Q: How does a binder grip a site made of strands and loops, where exposed backbone and small hydrophobic patches lie beside acidic side chains? The target is a DUF4183 domain-containing protein from Bacillales, and the binder is a nanobody.

Target: MGLKIIKPTYEMGSKVVTAPVVTRFFHQTLEEKQAGDTIKVDVSDFLDDTGETPDELPELNMSNSYFNVYINGMLQMEDNFAYTAGEAGIGNLLITLPEESHIASGTPIILEVINYEPVVE

Starting nanobody: QLQLVESGGGLVQAGGSMRLSCAASGSIANDTIGWHRQAPGKQRELVAAILPDATYYDDSVKGRFTISRDNTKNTVYLQMNSLKVEDTAVYYCARLVTLGNPGEYWGQGTQVTVSS

The predicted pose of the binder on its target:
């Protein structure tokens, strides 16, 4: 019976890293809004980073994604948002204004979606 | 794993009322639930949503539709009053994505038909 030493070949081992895919969507409110109001921003009411209307809000990768909402340049802390992926009519962002919020017409809203994708190098 | 089952649809005359139910297989107390509809030949659209501390209504249904939640029955309701022929659609309930609840779940839909 011969002893055979087996050395794992981790010199050829793959690495798995995450690659972020960041997509940004921009909207300006058309009306003044008060605390407790709910705003729906459909896909057709956003502009993307190139200034064009996006085709869809992206699907969120399971357990590997998040989104941020900025109102007038301020990152929003509370979970007063609901996200639906999809094309115009389906894809949208719902926003409930926090207490004591008042939003003037023309207020910028930014939706930033981050999806991480595994990459084998 | 959350399952949503719509019920309560059917045929109703214009001007009538109908209540839809969306029964969930688990607690939805802190979830955002939306009612969507899809009319023949049209894209699905959000009609109403109930958030933990707010409601949303599309302009086409404001004042006529009311969304509510009974947490003891894990059920969301859509009370539809003053129904119009253009309200004819398949109505779907869905749990929408929030920062605290990342899974999106849809029911199979219930047909509402409003006759003139």

A: It has to cover the hydrophobic patches while finding partners for any polar groups it buries. At the start, the nanobody's CDR3 lies against target F67, A82 and Y83, its CDR2 meets target T38, K40, L94 and T96, and its framework touches target I90 and L94. Numbering is sequential along each chain, with no antibody scheme. All structures and outcomes here are computed predictions, and none has been measured.

Q: The first trial is L to V at position 99, a CDR3 residue that rests on target F67. What happens?

A: Predicted binding is about the same, so the start remains the running best. Valine still reaches target F67 and also touches target E78, suggesting that a shorter hydrophobic side chain can do the job.

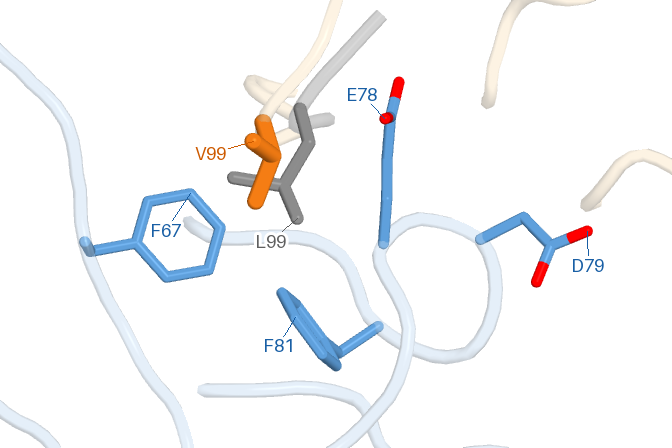
L to V at position 99, with the old side chain gray, the new one orange, and target F67, E78, D79 and F81 blue. Each close-up shows one of several predicted models, with close polar atoms joined by dashes; only those that persist from model to model count as bonds in the text.

Q: What about L to T at position 51, in CDR2, where leucine only grazes target T96?

A: No change in affinity is expected. Threonine is just as peripheral. Binder R44 and A54 lose contact with target I90 and T96, respectively, apparently at little cost.

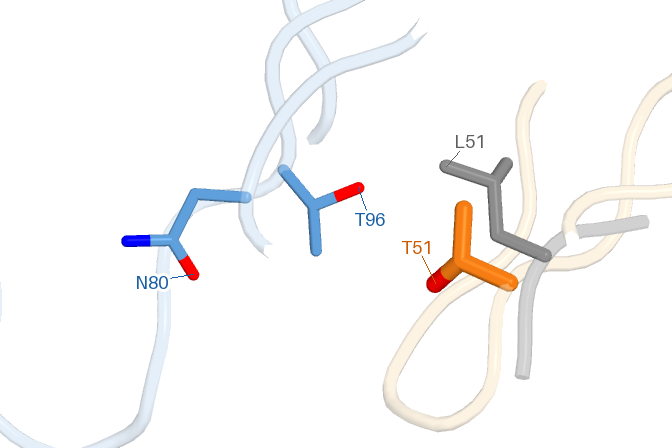
L to T at position 51, with target N80 and T96.

Q: Binder A54, also in CDR2, sits against target T96. How does A to Y at position 54 fare?

A: It is predicted to bind worse than the running best. The complex cannot be placed reliably, so the new contacts are unknown. A large ring may simply not fit where a methyl group does.

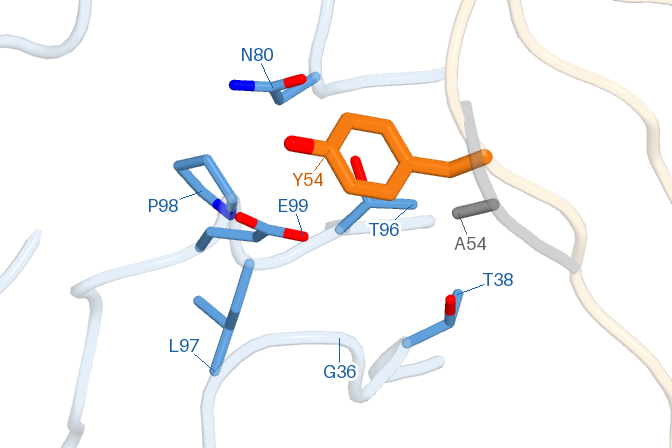
A to Y at position 54, with target residues including T38, N80 and T96.

Q: And L to I at position 96, where the CDR3 leucine leans on target A82?

A: The two perform alike in silico. Isoleucine touches target A82, Y83 and T84, and binder W106 reaches target I90. Either isomer seems to cover this patch adequately, and leucine stays.

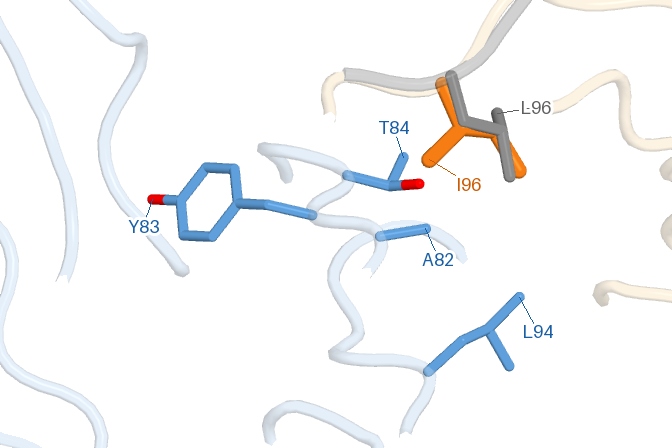
L to I at position 96, with target A82, Y83, T84 and L94.

Q: In CDR2, Y56 lies across target T38, K40 and L94. What does Y to H at position 56 do?

A: It is predicted to bind about as well as the running best. Histidine keeps target T38 and L94 and hydrogen-bonds to T38, but leaves K40. Binder T55 loses its backbone bond to target T38, while binder L99 gains target F81. The smaller aromatic ring plausibly preserves enough of the packing.

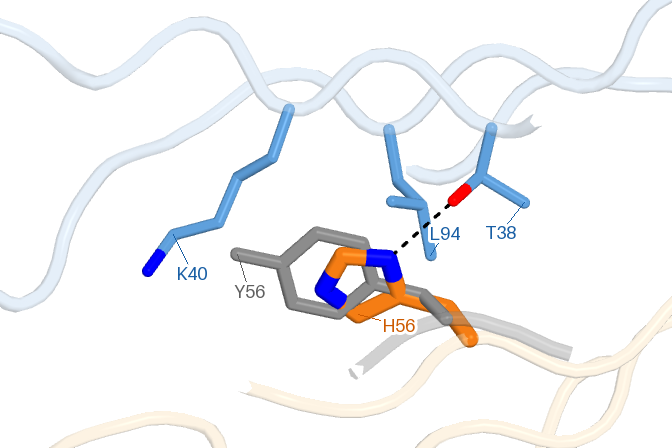
Y to H at position 56, with target T38, K40 and L94.

Q: CDR1 meets target A82 through T32. What comes of T to I at position 32?

A: Expected affinity holds steady. Isoleucine touches the same alanine, while binder A54 and T98 lose their contacts with target T96 and A82. Extra hydrophobicity appears to buy nothing here.

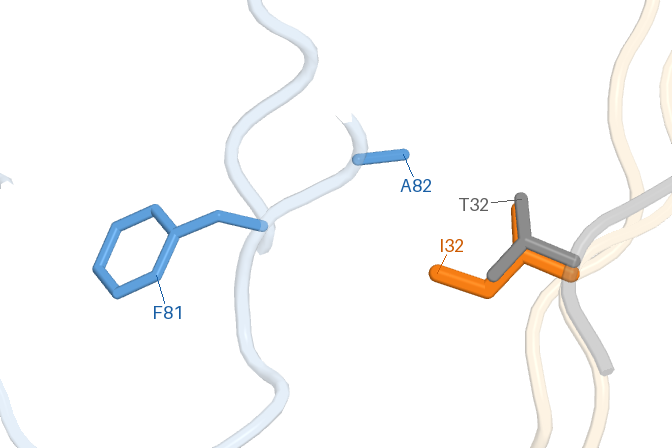
T to I at position 32, with target F81 and A82.

Q: How about T to S at position 55, a CDR2 residue whose backbone hydrogen-bonds to target T38?

A: It ties in silico, leaving the start as the running best. The bond survives, although binder R44 comes away from target I90. A backbone interaction probably has little need of threonine's methyl group.

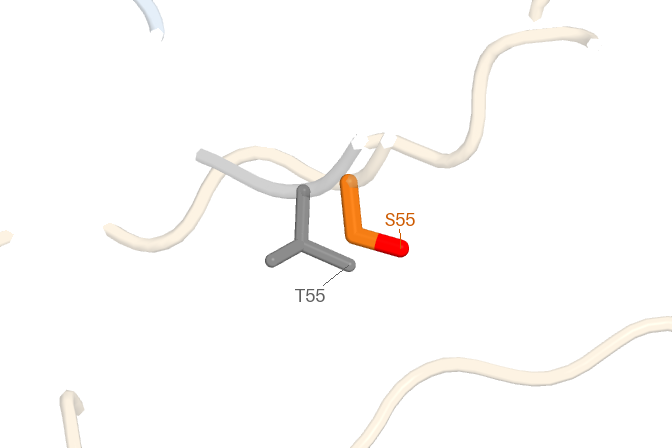
T to S at position 55, with no target residue near enough to be drawn.

Q: In CDR3, G100 has no consistent contact with the target. What follows from G to S at position 100?

A: This replacement is expected to enhance affinity, and the variant becomes the running best. Serine hydrogen-bonds to target D79 through both its side chain and its backbone. The backbone of binder L99 also bonds to that aspartate, and framework Q43 bonds to the backbone of target A88, while binder R44 leaves target I90. A carboxylate is a good acceptor for a hydroxyl, and replacing a flexible glycine may also steady the loop.

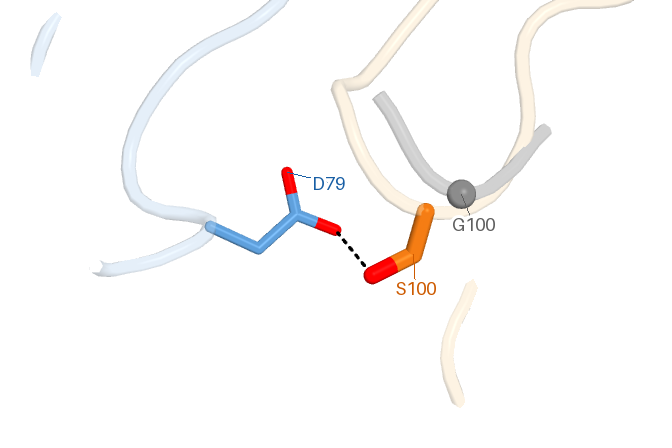
G to S at position 100, with target D79.

Q: With S100 carried forward, what about D to R at position 53, a CDR2 residue with no stable target contact?

A: Predicted binding is essentially unchanged. Arginine finds no lasting partner either, so the reversed charge probably sits too far from the target to matter.

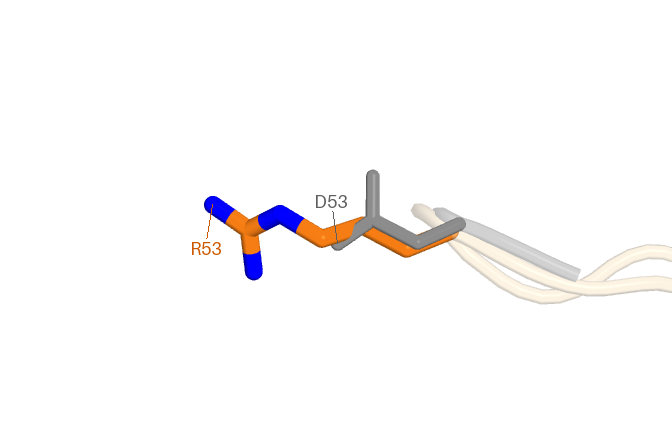
D to R at position 53, with no target residue close enough to appear.

Q: E104 in CDR3 lies near target E59, another negative charge. How does E to Y at position 104 turn out?

A: It underperforms the running best in silico. Tyrosine touches and hydrogen-bonds to target E59, and binder R44 and L99 gain target I90 and E78. However, binder L99 and S100 both lose their backbone bonds to target D79. Those losses may outweigh the relief of charge repulsion.

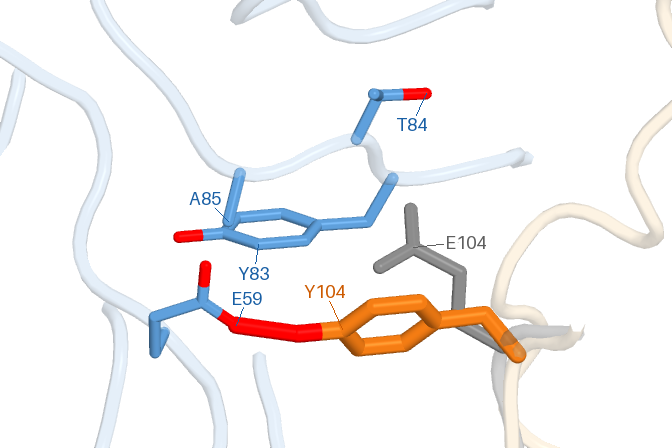
E to Y at position 104, with target E59, Y83, T84 and A85.

Q: In the running best, CDR3 residue T98 hydrogen-bonds to target D79 and touches target A82. What of T to Y at position 98?

A: That is expected to reduce affinity. The ring lies against target F81 and A82, but the side-chain bond to target D79 disappears, as does the backbone bond from binder L99. Binder Q43 loses target A88, and binder L96 shifts from target A82 to T84. New packing, including binder L46 on target K40 and binder L99 on target E78, seems a poor exchange for the hydrogen bonds.

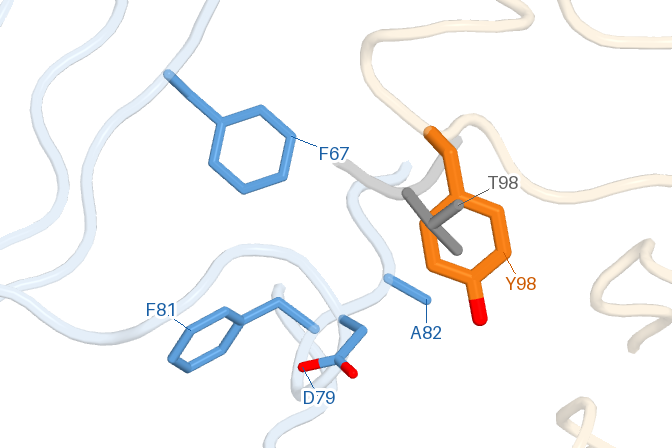
T to Y at position 98, with target F67, D79, F81 and A82.

Q: Returning to the CDR2 tyrosine over target T38, K40 and L94, what does Y to Q at position 56 give?

A: The variant is predicted to bind far worse. No trustworthy arrangement of the complex emerges, so there are no contacts to interpret. Since histidine is tolerated, the missing feature may be a flat, rigid ring.

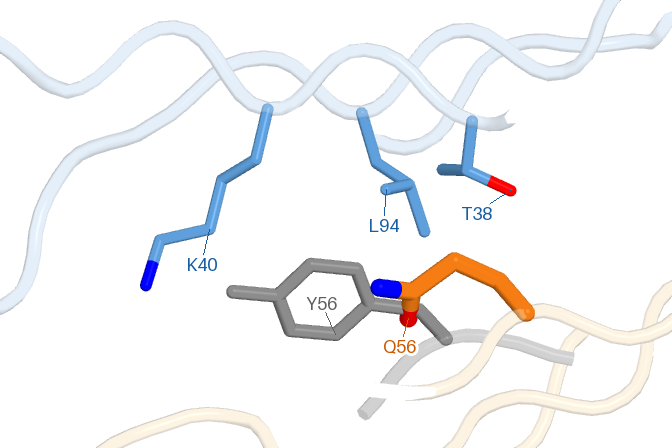
Y to Q at position 56, with target T38, K40 and L94.

Q: V97 in CDR3 touches target L60 and Y83, and its backbone hydrogen-bonds to that of Y83. What happens with V to L at position 97?

A: Leucine underperforms valine in silico. It keeps the same partners and the backbone bond, so the contacts do not explain the result. One possibility is that the longer side chain crowds a tight space.

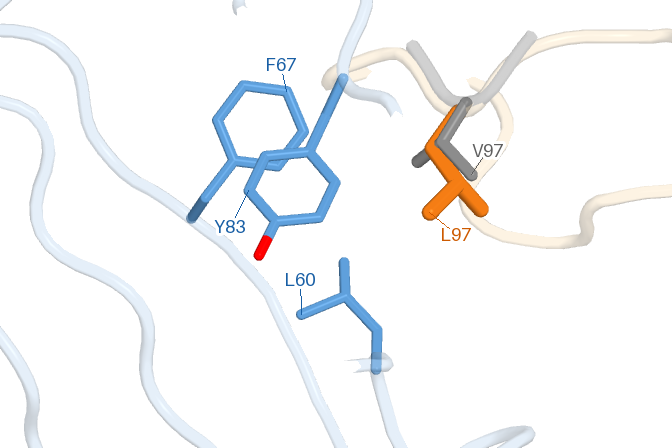
V to L at position 97, with target L60, F67 and Y83.

Q: Binder T32 in CDR1 still rests on target A82. How does T to I at position 32 behave with S100 present?

A: Again, no real change in affinity is expected. Isoleucine keeps target A82. Binder L99 and S100 lose their backbone bonds to target D79 but gain, respectively, a contact and a hydrogen bond with target E78, and binder L46 leaves target L94. The gains may offset the losses, and threonine stays.

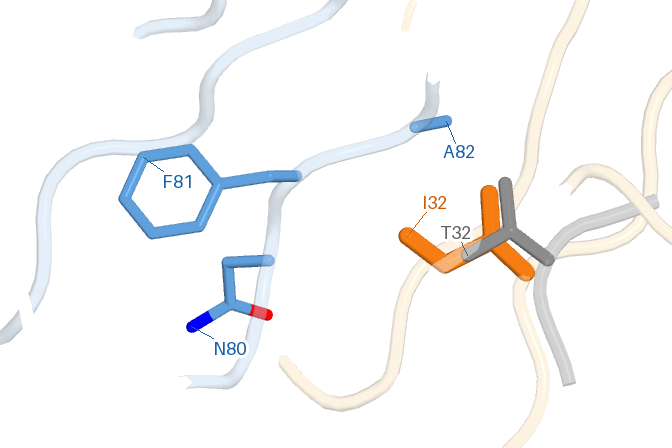
T to I at position 32, with target N80, F81 and A82.

Q: What about V to A at position 97, replacing the valine that touches target L60 and pairs with target Y83?

A: It is predicted to bind far better, and it becomes the running best. Alanine gives up target L60 but retains the packing and backbone bond with target Y83. Binder P102 now lies against target S65 and Y66, while binder T98 leaves target A82. Alanine, valine and leucine rank from smallest to largest, which suggests that less bulk lets CDR3 settle more comfortably along the strand.

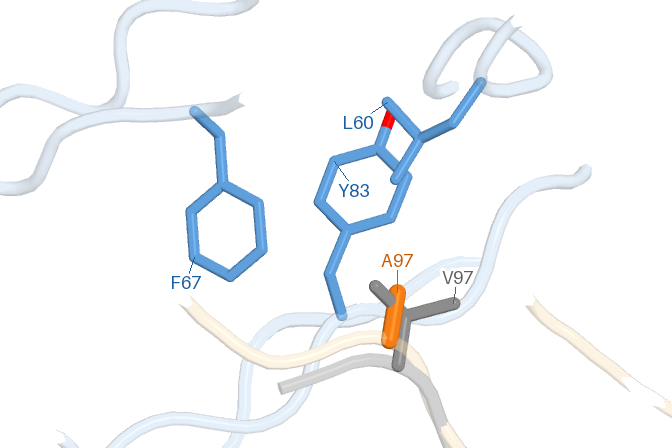
V to A at position 97, with target L60, F67 and Y83.

Q: With A97 and S100 in place, what does Y to F at position 105 do? This CDR3 tyrosine just brushes target M62.

A: It matches the running best in silico and is not kept. Phenylalanine makes no persistent target contact, so the hydroxyl probably contributes little.

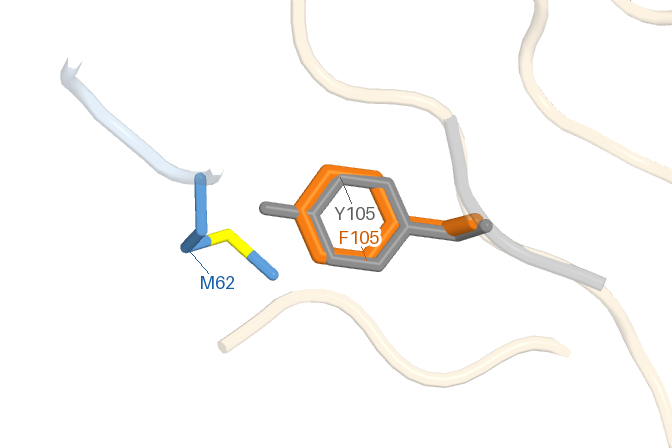
Y to F at position 105, with target M62.

Q: And Y to S at position 56, where the CDR2 ring still spans target T38, K40 and L94?

A: The replacement is expected to reduce affinity sharply. Serine touches target T38 and L94 and hydrogen-bonds to T38, but misses K40. Binder L46 loses target L94, and binder T55 loses its bond to target T38. Histidine also forfeits that bond and target K40 without penalty, so the likelier cause is the loss of the ring's broad surface.

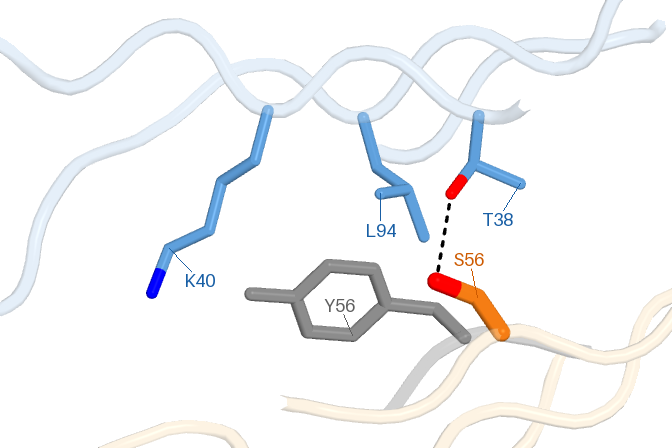
Y to S at position 56, with target T38, K40 and L94.

Q: Which design ranks highest overall?

A: The one combining G to S at position 100 with V to A at position 97. It is predicted to bind far better than the start, and its interface is modelled with confidence.

Final nanobody: QLQLVESGGGLVQAGGSMRLSCAASGSIANDTIGWHRQAPGKQRELVAAILPDATYYDDSVKGRFTISRDNTKNTVYLQMNSLKVEDTAVYYCARLATLSNPGEYWGQGTQVTVSS

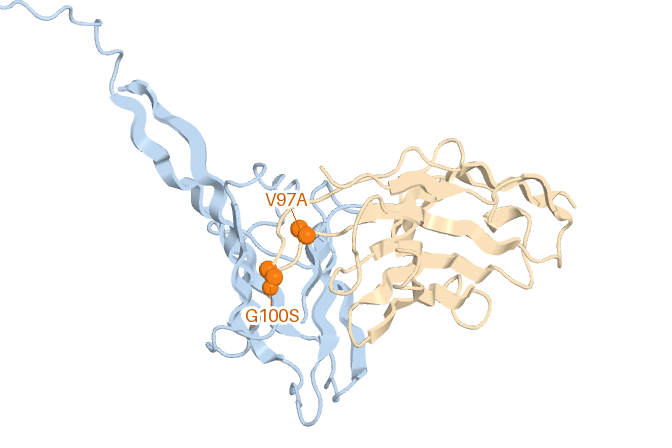
The whole final complex, with the target pale blue, the binder pale orange, and the replaced side chains, A97 and S100, as orange spheres.

Q: What does this target want from a binder?

A: The predictions favor a CDR3 that pairs with the backbone of target Y83 through a small residue, alanine, at position 97. They also favor small hydroxyl side chains at binder positions 98 and 100, which join the loop's backbone in hydrogen-bonding to target D79. Around these, aliphatic residues at binder positions 96 and 99 cover target A82 and F67, and binder P102 meets target S65 and Y66. In CDR2, position 56 does best with an aromatic ring, tyrosine or histidine, over target T38 and L94.

They argue against tyrosine at binder positions 54, 98 and 104, extra bulk at 97, and loss of the ring at 56. Replacements at the fringe, at binder positions 51, 53 and 105, make little predicted difference, and added packing appears to be no substitute for the hydrogen bonds to the target's acidic loop.